Designing a minibinder against a Lachnospiraceae minor capsid protein

The target is a minor capsid protein from Lachnospiraceae.

Target sequence: MQIVGGTFKFALSMKDWPSHLKTVEKYGIDTNGPVQQYIDSECLRRMDPFVPFDTGALRDNGVLNTTIGSGEIVYNMPYARKQYYIPMHHQGGRTAYWFEHMMNGGGREKILKGAQKIAEQMGDH

Starting binder: MDKKKRMILLEILLFQAEGNPALERDIREAMEAVESGEIDTAEELKEMLERIAKKIPNSTQRLIMEKMLKRME

Every structure here is computed, and every outcome comes from comparing predicted interfaces rather than from measurement.

1. Q: If we make I12W and K67Q, do we lose predicted affinity? A: Yes, it falls sharply, and the starting design remains the incumbent. In the binder's first helix, I12 nestles against target P34, Y38 and I118; tryptophan trades P34 for S41. In the fourth helix, K67 hydrogen-bonds to the target backbone at V63, L64 and T66; glutamine keeps only the V63 bond. Crowding or lost bonds could each be responsible.

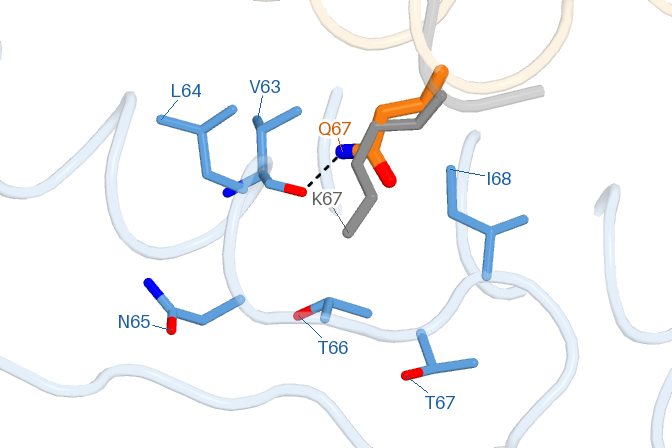
K67Q beside target V63, L64, T66 and I68, with the old side chain gray, the new one orange and target residues blue. Here and below, any dashes link polar atoms that lie close in one sampled model; a bond that most other predictions lack is treated as absent in the text.

2. Q: Is the E44D, E66K mutant predicted to be a poorer binder than the incumbent? A: No, an equivalent one, so neither change is kept. These positions, in the third and fourth helices, make no steady target contact before or after, which probably explains why even a charge reversal passes unnoticed.

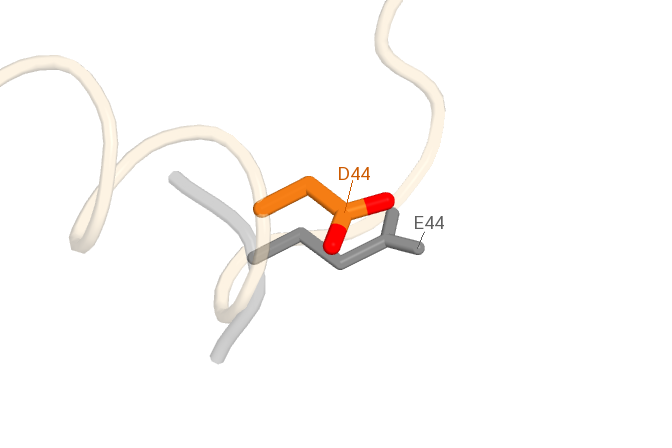
E44D, with no target residue close enough to draw.

3. Q: Does the K4G mutant bind less well in the model? A: No, about as well, and the incumbent stays. Early in the first helix, K4 touches target M122 and H125 and hydrogen-bonds to the M122 backbone. Glycine gives all this up, and binder E11 loses its salt bridge to target K117, so these contacts appear dispensable.

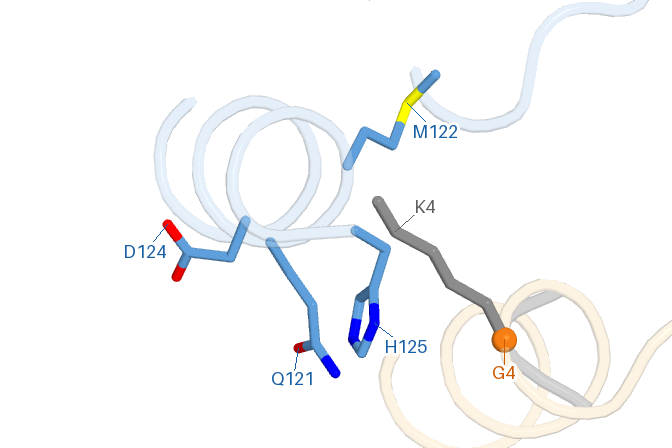
K4G near target Q121, M122, D124 and H125.

4. Q: Which better describes E11F, a stronger predicted binder or a weaker one? A: Neither; it is equivalent and is set aside. E11, in the first helix, pairs with target K117 and leans against I118 and Q121. Phenylalanine retains only Q121, again suggesting that the salt bridge contributes little.

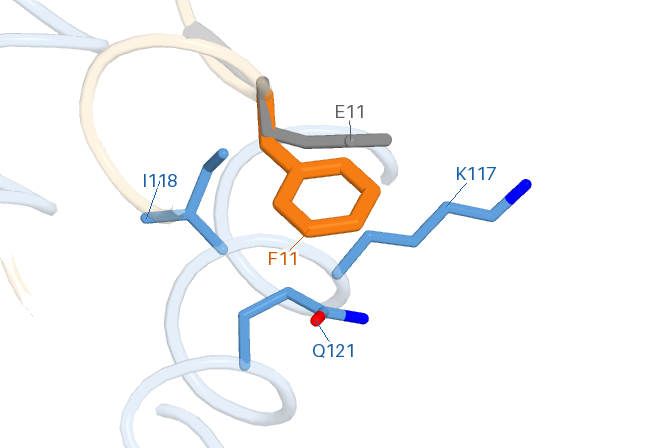
E11F with target K117, I118 and Q121.

5. Q: If S59E were made, would you expect a stronger or weaker binder? A: Neither; the prediction is comparable, so we keep serine. Binder S59, in the fourth helix, only grazes target R59 and D60. Glutamate forms a salt bridge with the arginine but sits near the like-charged aspartate, and the two effects may cancel.

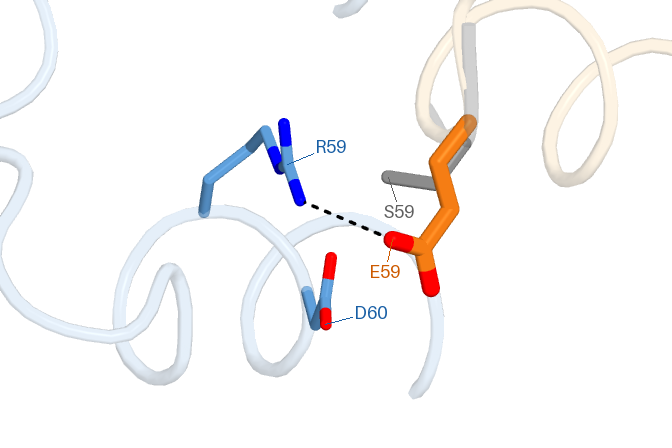
S59E beside target R59 and D60.

6. Q: Can you tell me whether S59N tends to improve or spoil predicted binding? A: It seems to do neither, and the incumbent stands. Uncharged asparagine turns serine's glancing contact into a hydrogen bond with target D60, while binder L63 loses touch with that residue. An extra bond need not bring a net gain.

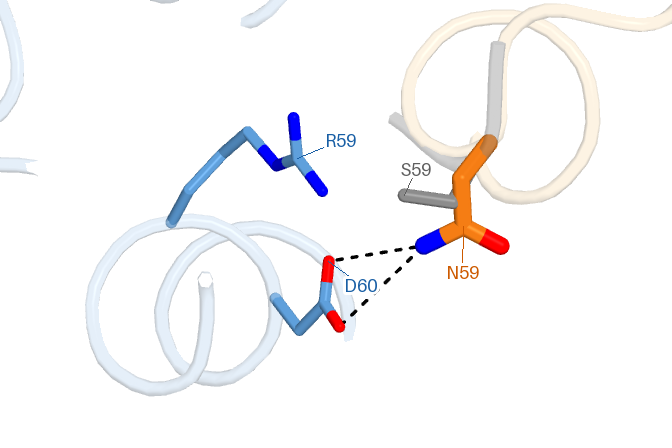
S59N beside target R59 and D60.

7. Q: If we make S59A, do we lose predicted affinity? A: No, affinity is kept, though the change is not. Alanine merely brushes target R59. With charged, polar and small nonpolar side chains all faring alike, this position seems to carry little of the interface.

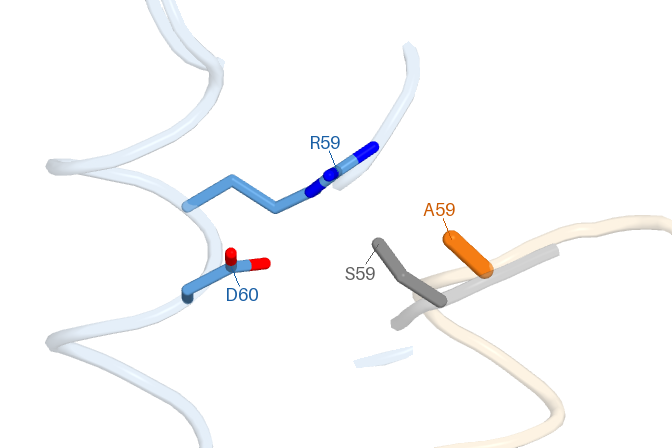
S59A beside target R59 and D60.

8. Q: Is I12F a poorer binder than the incumbent in the model? A: Yes, a poorer one, and we discard it. Phenylalanine keeps target Y38 and reaches Q37, but loses P34 and I118. Binder I8 also comes away from P34, as it does in the tryptophan mutant. We can infer that this hydrophobic patch fits a compact, branched side chain better than a ring.

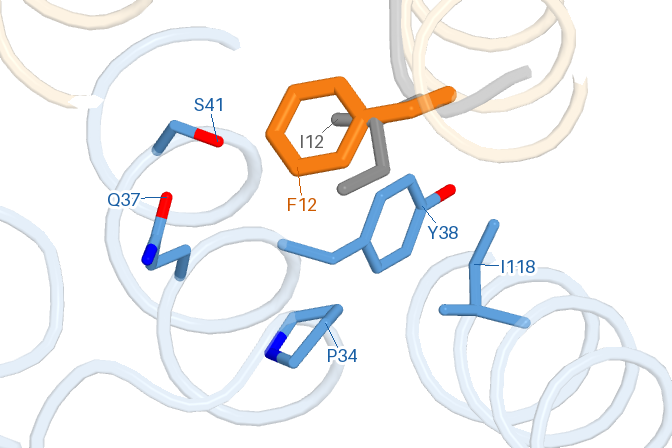
I12F among target P34, Q37, Y38, S41 and I118.

9. Q: Is the F15Y, Q16R mutant expected to bind less well? A: Yes, far less well, so both changes are dropped. In the incumbent's first helix, F15 lies against target Y38, G114, K117 and I118, while Q16 hydrogen-bonds to S41 and touches R45. The mutant cannot be placed reliably on the target, so we have no new contacts to inspect. A hydroxyl in a snug site or an arginine beside R45 might be unwelcome, but these are guesses.

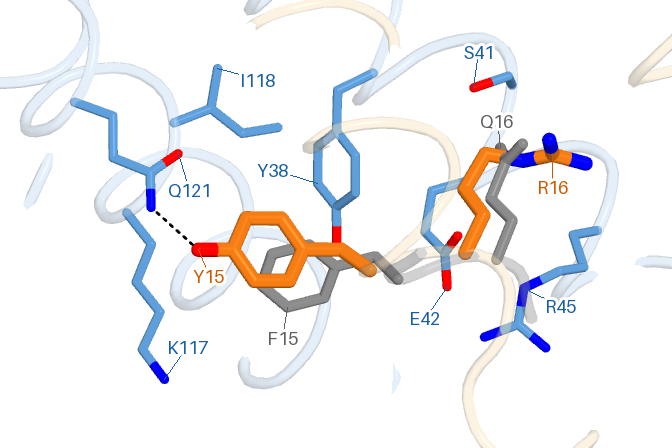
F15Y and Q16R with target Y38, S41, E42, R45, K117, I118 and Q121.

10. Q: Is E18L with K67L better described as a stronger or a weaker predicted binder? A: A weaker one, and the incumbent stays. E18, in the loop after the first helix, forms salt bridges with target R45 and R46, despite nearby E42; leucine has no lasting contact there. L67 touches target V63 and L64 but cannot make lysine's hydrogen bonds. Both mutants that replace K67 fare worse, yet each carries a second change, so its role remains an inference.

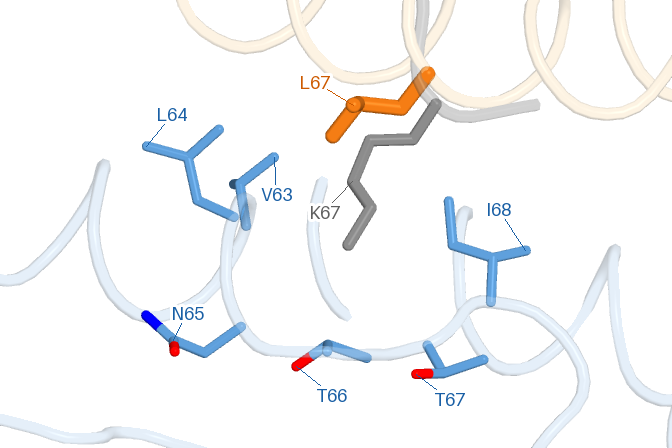
K67L beside target V63, L64, T66 and I68.

11. Q: With I8V, would you call the modelled binder stronger or weaker? A: Neither; it is comparable, and isoleucine stays. Both side chains rest against target P34 and M122 from the first helix. Valine is one carbon smaller but still branched and hydrophobic, which apparently suffices.

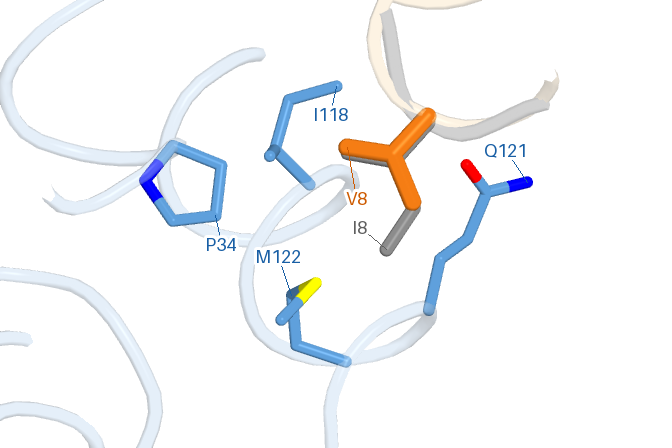
I8V with target P34, I118, Q121 and M122.

12. Q: Do L63H and R71H together tend to improve or spoil predicted binding? A: They seem to do neither, and are not adopted. In the fourth helix, L63 touches target D60, and R71 hydrogen-bonds to N32 and the I68 backbone. The histidines only skim target V63 and I68, respectively, so the original contacts look nonessential.

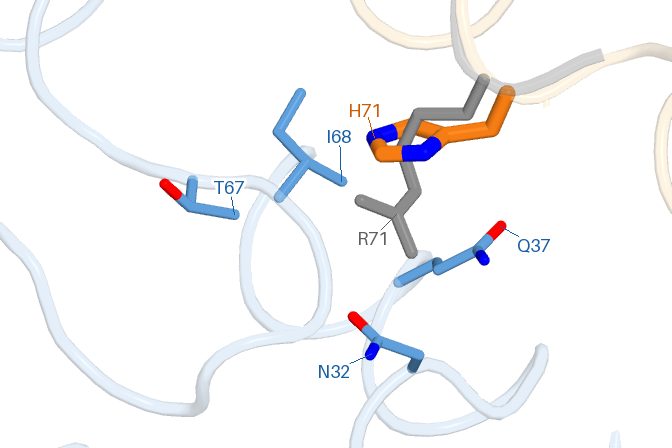
R71H near target N32, Q37, T67 and I68.

13. Q: If we make E11N, does computed affinity fall? A: No, it holds, and the incumbent is unchanged. The shorter, neutral asparagine gives up target K117 and I118 and keeps Q121, just as phenylalanine does. This position appears to need no negative charge.

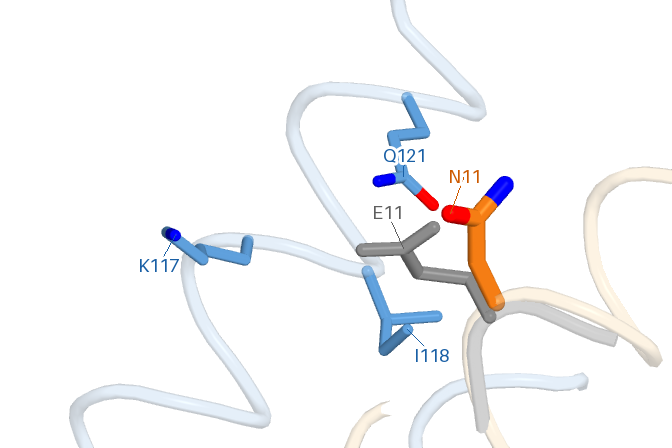
E11N with target K117, I118 and Q121.

14. Q: Is M68F predicted to be a poorer binder than the incumbent? A: No, it is a better one, and becomes the new incumbent. Binder M68, in the fourth helix, touches only target I68. Phenylalanine keeps that contact and adds Q37 and S41. Its broad ring plausibly fills space that methionine leaves open, outweighing the loss of binder R71's hydrogen bond to target N32 and some rearrangement around S41.

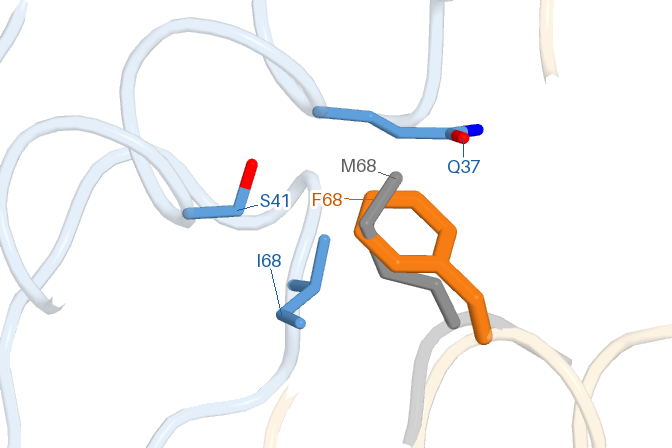
M68F with target Q37, S41 and I68.

15. Q: Does adding E11Q and Q16N make the new incumbent bind less well in the model? A: No, it binds better, and both changes are carried forward. Q11 gives up the salt bridge to target K117 but retains I118 and Q121. Where Q16 hydrogen-bonds to the target's S41 backbone, the shorter N16 bonds to S41 and E42 and, through its own backbone, to R45. That richer network is a plausible cause, since earlier changes at position 11 make little difference, but neither change is tested alone.

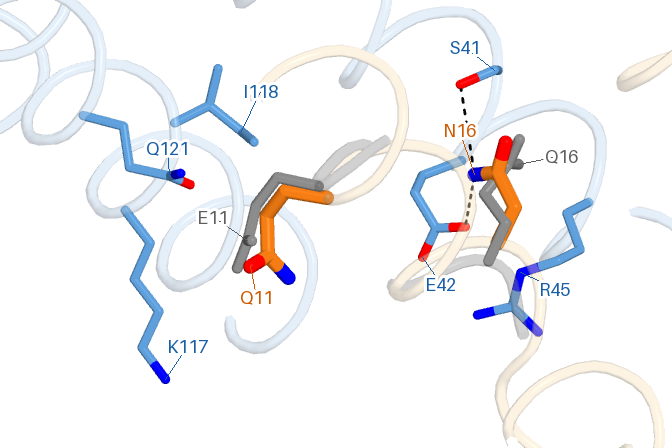
Q16N and E11Q with target S41, E42, R45, K117, I118 and Q121.

16. Q: Which better describes T60K, a stronger or a weaker predicted binder than this incumbent? A: A weaker one, so threonine stays. Binder T60, in the fourth helix, hydrogen-bonds to target D48 and R59. Lysine replaces those bonds with a salt bridge to D48, but also lies against R45 and R59. A long, positive side chain between two arginines probably costs more than the bridge returns.

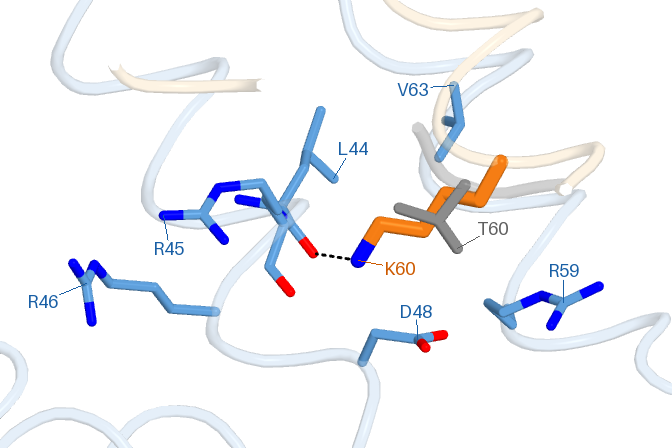
T60K among target R45, R46, D48 and R59.

The best design carries E11Q, Q16N and M68F. It has a confidently modelled interface and is predicted to bind far better than the starting design.

Final binder: MDKKKRMILLQILLFNAEGNPALERDIREAMEAVESGEIDTAEELKEMLERIAKKIPNSTQRLIMEKFLKRME

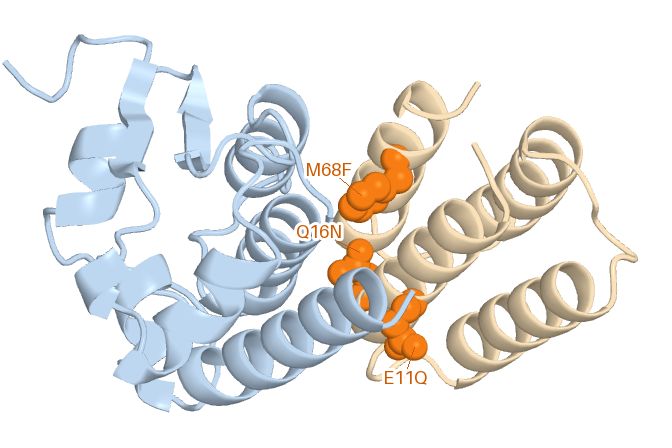
The final complex, with the target pale blue, the binder pale orange and side chains that differ from the start as orange spheres.

So what does this target want? The predictions favor a hydrophobic face on the binder's first helix against target P34, Y38, I118 and M122: isoleucine or valine at 8, isoleucine at 12, and phenylalanine retained at 15. On the fourth helix, they favor phenylalanine at 68, spanning target Q37, S41 and I68, and a small hydrogen-bonding threonine at 60 for target D48 and R59.

With less certainty, because the evidence comes from paired changes, they favor asparagine at 16 together with glutamine at 11, glutamate at 18 facing target R45 and R46, and lysine at 67 bonding to the target backbone. Binder positions 4, 11, 44, 59, 63, 66 and 71 tolerate the changes tried.

The predictions argue against aromatic bulk at 12, lysine at 60, and the pairs F15Y with Q16R and E18L with K67L. They also caution against counting on a new salt bridge when a like charge sits next door.